# Minibinder changes against an Austropuccinia psidii RNase H-like protein

The target was the reverse transcriptase RNase H-like domain-containing protein of Austropuccinia psidii MF-1, possibly a single domain of it.

Target sequence: MPDWNIPFKLYIDVCGDGLGAALHQVQCIDDKPTEESVCYISRKIAPAEARYGASQMECLCLVWALEKLHYCLDGSVFEVITDCNAVKSLLNMKTLNRNMLRWKIDIQEYRGNMTIVHKEF

Starting minibinder: QSPEHENARGEIAMQLHIYLGENKDKGKKPSKKEIVEYGKKQLKKLKIPISLEELKEIVEEVVAEQ

This is the structural model for those sequences.
């Protein structure tokens, strides 16, 4: 049960030949912050997408997740949790090929309510 | 020209931006020579089909965006 007044956490990951995203919320249960799973989505990459490099694939994953989870994320505050700086890099780049420019535009639609968080290990 | 080539250019450009951003967070500003050497290592590691001549062009573009 999502609480629409609590920020979401959107985890993105690209592994093998697939895209994955997990939507979570931190809710306070008995005065304890508890991270709860809201949903998980995944898909296989298309043959045409297999040509993208690892960084581009991470960006594609976010674009796909934002599209699929629009009904939860539209008008909500959320963090995107990623294990690489590809999305931040894309958002700061000025010279982009056509696909990367489209991805940047799609991601920037959420810029008012979205924060990109890099979790490094 | 080809979609594969445009993807390859995009990937190495992104790798260079990531490198520069991480160095900036540490208070470091790599020289163009250091950026080219990093780019060469990434091209080999990630098997990105970009020539050295084109890498140098991409480095100039990335640095100019800073």
């Amino acid at each position: 049960m999502p609480d629409w007044n609590i920020p979401f956490k959107l985890y993105i990951d690209v592994c093998g030949d697939g895209l994955g995203a997990a939507l979570h919320q931190v809710q306070c249960i008995d005065d304890k912050p508890t991270e709860e799973s809201v949903c998980y989505i995944s898909r296989k990459i298309a043959p045409a997408e297999a040509r993208y490099g690892a960084s581009q694939m991470e960006c594609l994953c976010l674009v796909w997740a934002l599209e699929k989870l629009h009904y939860c994320l539209d008008g909500s505050v959320f963090e995107v949790i990623t294990d690489c700086n590809a999305v931040k890099s894309l958002l700061n780049m000025k010279t982009l090929n056509r696909n990367m420019l489209r991805w940047k535009i799609d991601i920037q639609e959420y810029r008012g309510n979205m924060t990109i968080v890099h979790k490094e290990f | 020209q080809s979609p594969e080539h445009e993807n390859a250019r995009g990937e190495i450009a992104m790798q260079l931006h990531i490198y520069l951003g991480e160095n900036k967070d540490k208070g470091k500003k790599p020289s163009k020579k250091e950026i080219v050497e990093y780019g060469k290592k990434q091209l080999k590691k990630l098997k990105i089909p970009i020539s050295l001549e084109e890498l140098k062009e991409i480095v100039e573009e990335v640095v100019a965006e800073q």

Nothing here was measured: the structures were predicted, and each outcome came from comparing the computed interfaces.

## The binder's loop and the early turns of helix 1

The first candidate combined K47P, in a binder loop, with V62A, in helix 3. Neither Lys47 nor Val62 had a steady contact with the target. From what the model said, the pair likely enhanced binding, and this became the working design. Pro47 and Ala62 made no steady contact either, while hydrogen bonds from the binder's Glu11 to the target's Gln56 and from Gln15 to the target's Ser55 were lost. The contacts did not explain the gain.

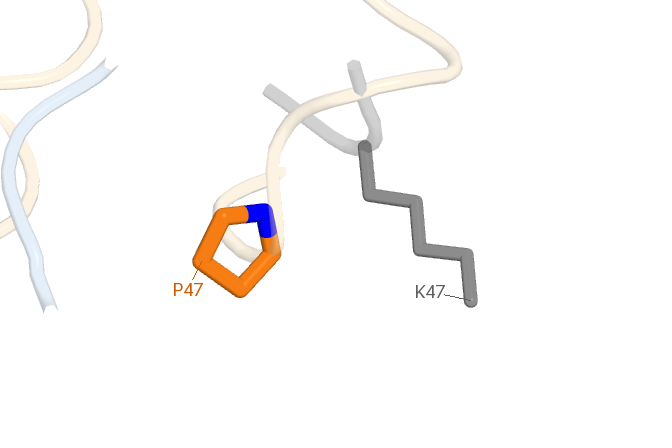
K47P, with the old binder laid onto the new pose and no target residue near enough to draw; close-ups show old side chains in gray, new ones in orange and target residues in blue. These views use one predicted model apiece and draw its polar contacts as dashes; the description keeps to bonds found in a majority of the models.

Next came E11L in helix 1, with E61N in helix 3. Glu11 had packed against the target's Gly53, Ser55 and Gln56, hydrogen bonding to Ser55 and to the backbone of Ala54, Ser55 and Gln56; Glu61 only grazed the target's Thr95. Following these changes, the modelled complex showed about the same binding, so neither was kept. Leu11 rested on Gly53 and Gln56 without hydrogen bonds, and Asn61 still grazed Thr95. Nonpolar packing, including a new contact from the binder's Met14 to Gln56, may have offset the lost bonds.

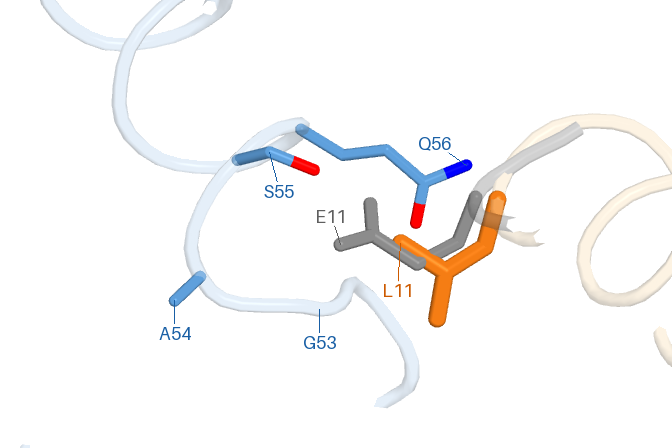
E11L beside the target's Gly53, Ala54, Ser55 and Gln56.

E11R reversed the charge of the same glutamate, which sat against the target's Gly53 to Gln56. It left the binder's predicted hold looser than in the working design. Arg11 packed on Gly53 and Gln56 and bonded to the backbone of the target's Arg51, but the original hydrogen bonds were gone. Ala54 to Gln56 begin a target helix, where exposed backbone NH groups generally welcome a carboxylate and would likely suit a positive group poorly.

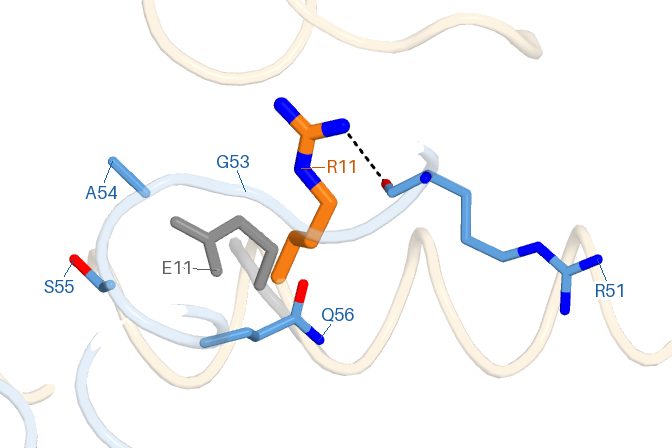
E11R with the target's Arg51 and Gly53 to Gln56.

E6I and N7M came together in helix 1. Glu6 had packed on the target's Asn97 and made a backbone hydrogen bond to it; Asn7 had packed on the target's Tyr52, with a backbone bond to Gln56. The variant brought no predicted gain or loss and was set aside. Ile6 kept only the packing, while Met7 retained both contacts and added packing on Arg51. A lost bond and extra packing may have roughly cancelled.

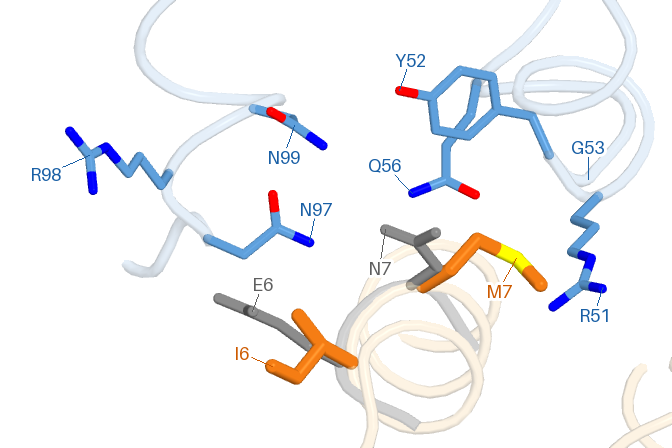
E6I and N7M among the target's Arg51, Tyr52, Gln56 and Asn97.

P47K returned lysine to the loop, where Pro47 had no steady target contact. What it did to computed binding was leave it about as it was, and Pro47 stayed. Lys47 also had no steady partner. Since this candidate differed from the start only by V62A, the earlier gain more likely came from Ala62, perhaps through the binder's own packing.

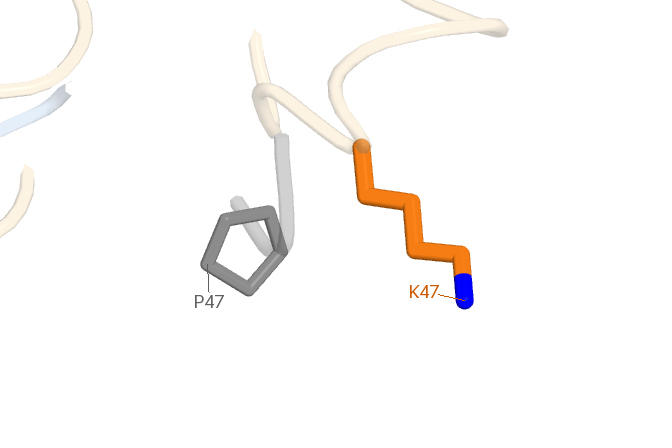
P47K, with the old binder laid onto the new pose and no target residue within drawing range.

E11N put a shorter, neutral side chain in place of the glutamate bonded to the target's Ala54 to Gln56. According to the model, it likely diminished binding. Asn11 only brushed Gly53 and Gln56. It probably lacked both the reach for glutamate's hydrogen bonds and the nonpolar surface that leucine had offered.

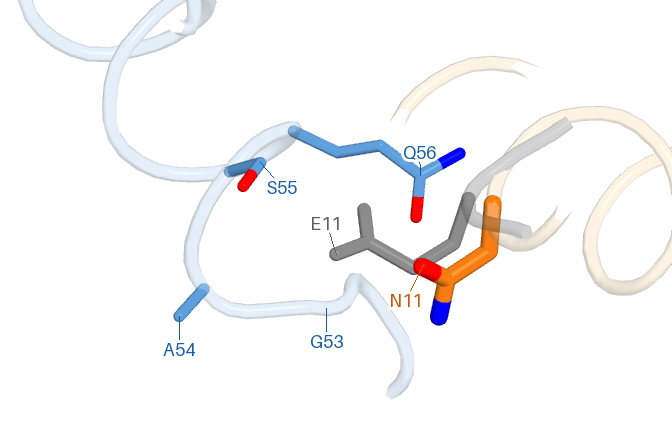
E11N opposite the target's Gly53 to Gln56.

## The end of helix 3 and the length of helix 1

E65R changed the end of helix 3, where Glu65 had packed on the target's Lys94 and hydrogen bonded to Thr95 and to the backbone of both. Following the change, the complex showed impaired binding in the prediction. Arg65 kept only a bond to Thr95. The backbone bonds likely depended on an acceptor, which arginine's side chain lacks, and a positive charge near Lys94 may have added to the cost.

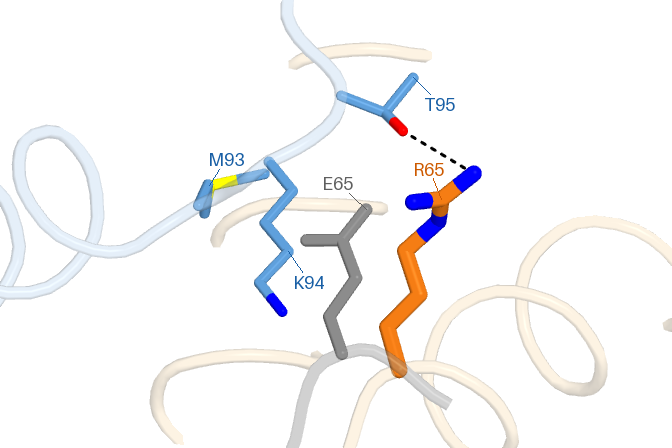
E65R beside the target's Met93, Lys94 and Thr95.

H17L replaced a helix 1 histidine that lay against the target's Met93. It left the modelled hold far looser than the working design's. Leu17 still packed on Met93, while the binder's Met14 lost the target's Cys59 and gained Gln56. These small shifts did not explain so large a drop, though the flat, polar ring may have fitted in a way leucine could not.

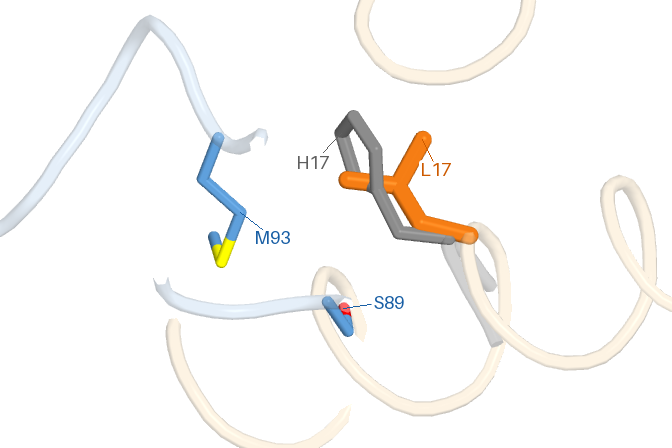
H17L next to the target's Ser89 and Met93.

E11Q and Q15S were paired in helix 1. Glu11 had bonded to the target's Ala54 to Gln56, whereas Gln15 only skimmed Ser55. This variant was predicted to bind worse and was dropped. Gln11 packed on Gly53 and Gln56 without hydrogen bonds, and Ser15 had no steady contact. Glutamine has glutamate's length, so the missing bonds suggested that charge mattered, but the cost could not be divided between the changes.

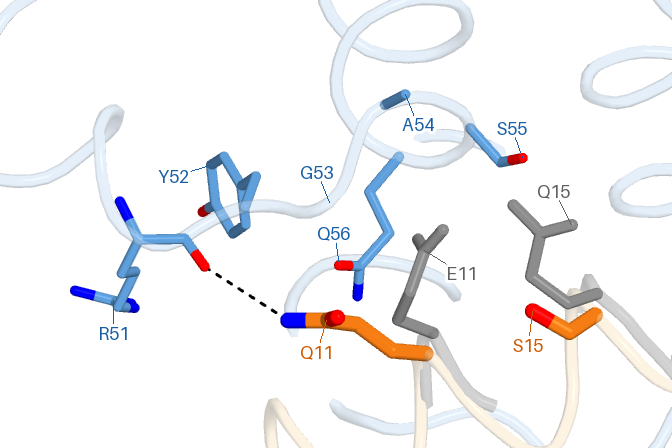
E11Q and Q15S facing the target's Arg51 to Gln56.

Another candidate joined E6Q with Q15M. Glu6 had packed on and bonded to the target's Asn97, and Gln15 had lightly touched Ser55. What the pair did to predicted binding was leave it essentially as it was, so it was not carried forward. Gln6 kept the backbone bond without the packing, and Met15 remained at the fringe of Ser55. Neither original side chain seemed essential.

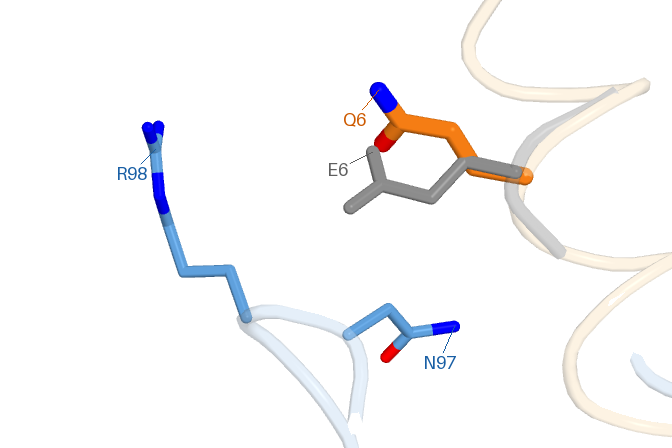
E6Q near the target's Asn97 and Arg98.

E4D shortened an acidic residue at the start of helix 1 that, in the working design, only just reached the target's Arg51. From what the model said, it likely had no effect on binding, and Glu4 stayed. Asp4 formed a salt bridge with Arg51. Such a pair at the edge of an interface often competes with water, which could explain the lack of benefit.

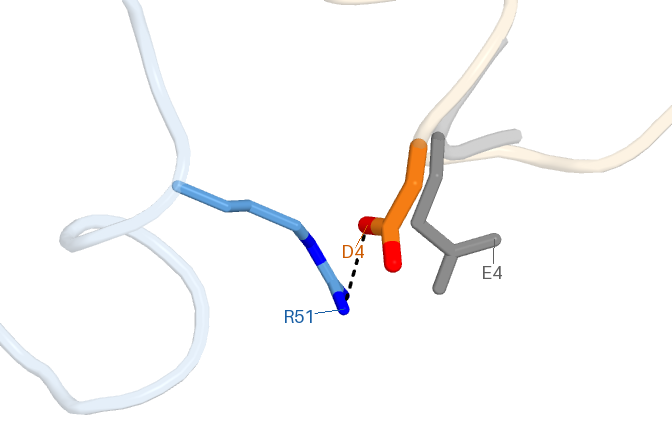
E4D and the target's Arg51.

I18Y brought an aromatic ring to the helix 1 position where Ile18 had packed on the target's Asn85, Ala86 and Ser89. Following it, computed binding was severely impaired. Tyr18 packed only on Asn85, with a backbone hydrogen bond to Ser89, and the binder's Met14 shifted from Cys59 toward Gln56. The ring was probably too large to sit against this target helix as isoleucine had.

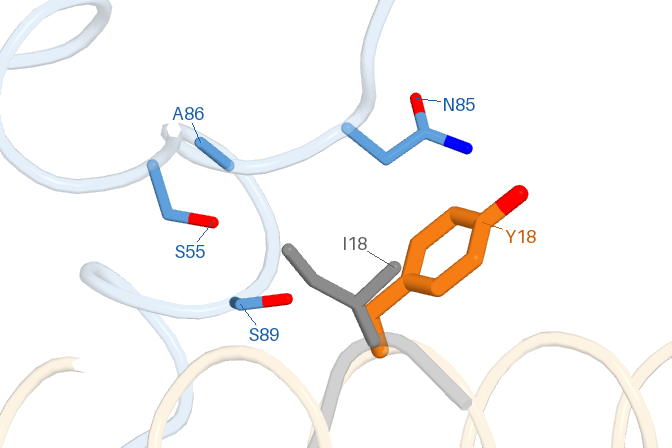
I18Y with the target's Ser55, Asn85, Ala86 and Ser89.

E65K replaced the helix 3 glutamate that engaged the target's Lys94 and Thr95. It left the expected hold looser than in the working design. Like arginine, Lys65 kept only a hydrogen bond to Thr95, and in both candidates the binder's His17 gained contacts with the target's Ser89 without making up the loss. The agreement suggested that this target loop preferred an acidic partner to a basic one.

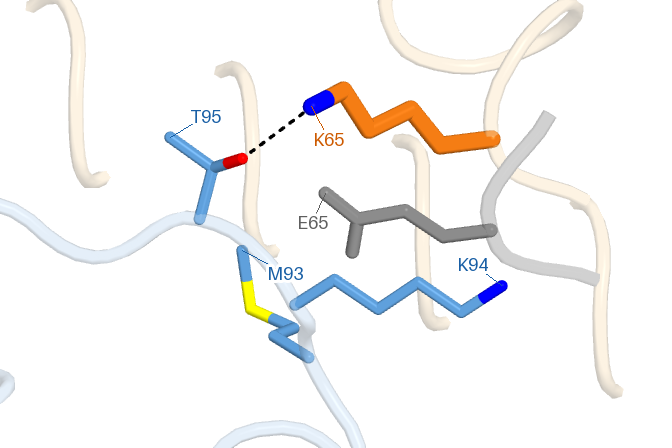
E65K beside the target's Met93, Lys94 and Thr95.

## Helix 1 along Gln56, Met93 and Asn97

E11N returned in combination with A13G. Glu11 had bonded to the target's Ala54 to Gln56, and Ala13 had grazed Met93. The variant was predicted to bind far worse and was dropped. Asn11 packed only on Gln56, while Gly13 still grazed Met93. E11N alone had cost less, so glycine likely added a penalty, perhaps by making helix 1 less stable.

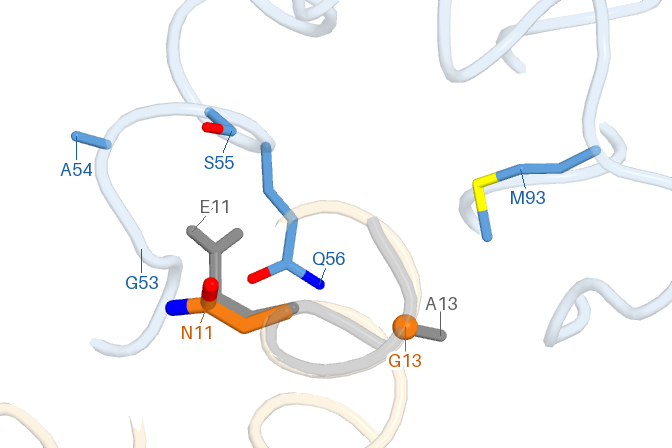
E11N and A13G with the target's Gly53 to Gln56 and Met93.

M14F changed the middle of helix 1. Met14 had packed among the target's Ser55, Cys59, Ala86, Leu90 and Met93, with a backbone hydrogen bond to Ser89. What the change did to modelled binding was weaken it sharply. Phe14 kept those packing partners and added Gln56 and Met100, but the Ser89 bond disappeared, as did the packing of the binder's Ile18 on Ser89. Despite its wider contacts, the rigid ring may have crowded this largely nonpolar pocket.

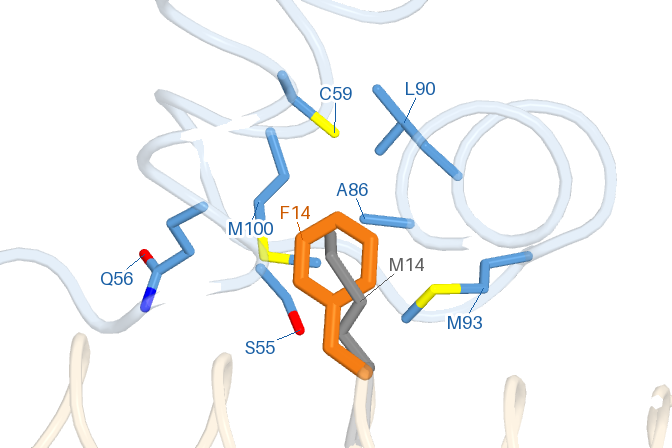
M14F among the target's Ser55, Gln56, Cys59, Ala86, Leu90, Met93 and Met100.

E6P placed proline early in helix 1, where Glu6 had packed on and bonded to the target's Asn97. By the model's account, it likely diminished binding. Pro6 retained the backbone bond but not the packing, and the binder's neighbouring Asn7 lost its backbone bond to the target's Gln56. Isoleucine and glutamine had been tolerated here in paired changes, so distortion of the helix by proline seemed the likelier cause.

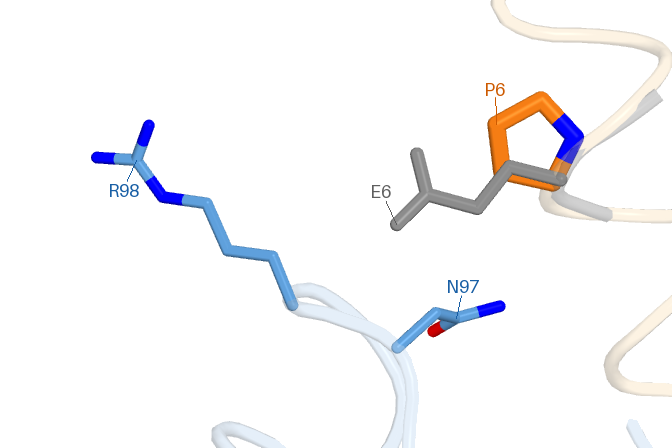
E6P near the target's Asn97 and Arg98.

M14L put a branched aliphatic side chain in place of the methionine lodged among the target's Ser55, Cys59, Ala86, Leu90 and Met93 and bonded to Ser89. Following it, the complex showed improved predicted binding, and this became the working design. Leu14 packed on Ser55, Gln56, Ala86, Ser89, Leu90, Met93 and Met100, giving up Cys59 and the Ser89 bond; Ile18 also lost its packing on Ser89. Phenylalanine had likewise reached Gln56 and Met100 and lost the same bond, so leucine's advantage probably lay in filling the pocket without crowding it.

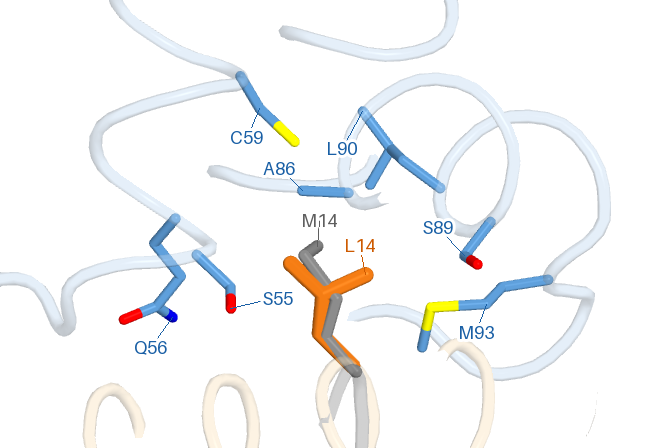
M14L among the target's Ser55, Gln56, Cys59, Ala86, Ser89, Leu90 and Met93.

## What the target wants

The best design carried M14L, K47P and V62A. It was predicted to bind far better than the starting minibinder, with a confidently modelled interface.

Final sequence: QSPEHENARGEIALQLHIYLGENKDKGKKPSKKEIVEYGKKQLKKLPIPISLEELKEIVEEAVAEQ

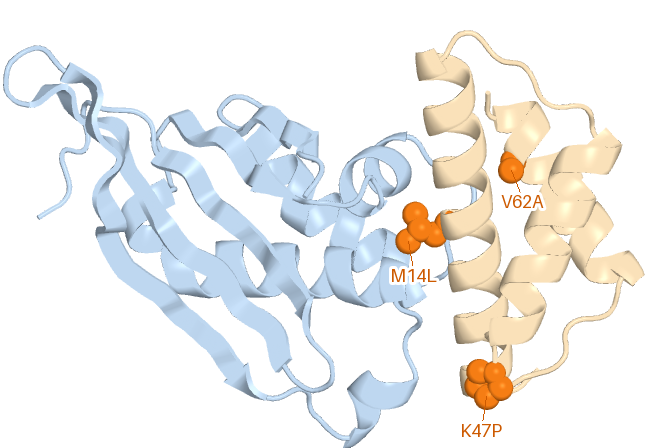
The final complex, with the target in pale blue, the binder in pale orange and side chains that differ from the start as orange spheres.

The predictions favored an interface carried by binder positions 11, 14, 17 and 18 on helix 1, supported by position 65 on helix 3. Position 14 did best with a compact aliphatic side chain, leucine, in the pocket around the target's Ala86, Leu90 and Met93. Isoleucine suited position 18 against Asn85 and Ala86, and histidine suited position 17 against Met93. Glutamate was favored at 11, facing the backbone of Ala54 to Gln56, although leucine held level in a paired change. It was also favored at 65, facing Lys94 and Thr95.

Positions 4, 6, 7, 15, 47 and 61 tolerated some substitution, and alanine at 62 appeared helpful without steadily touching the target. The predictions argued against aromatic rings at 14 and 18, leucine at 17, positive charge at 11 and 65, asparagine and probably glutamine at 11, and helix-disrupting residues in helix 1, namely proline at 6 and probably glycine at 13.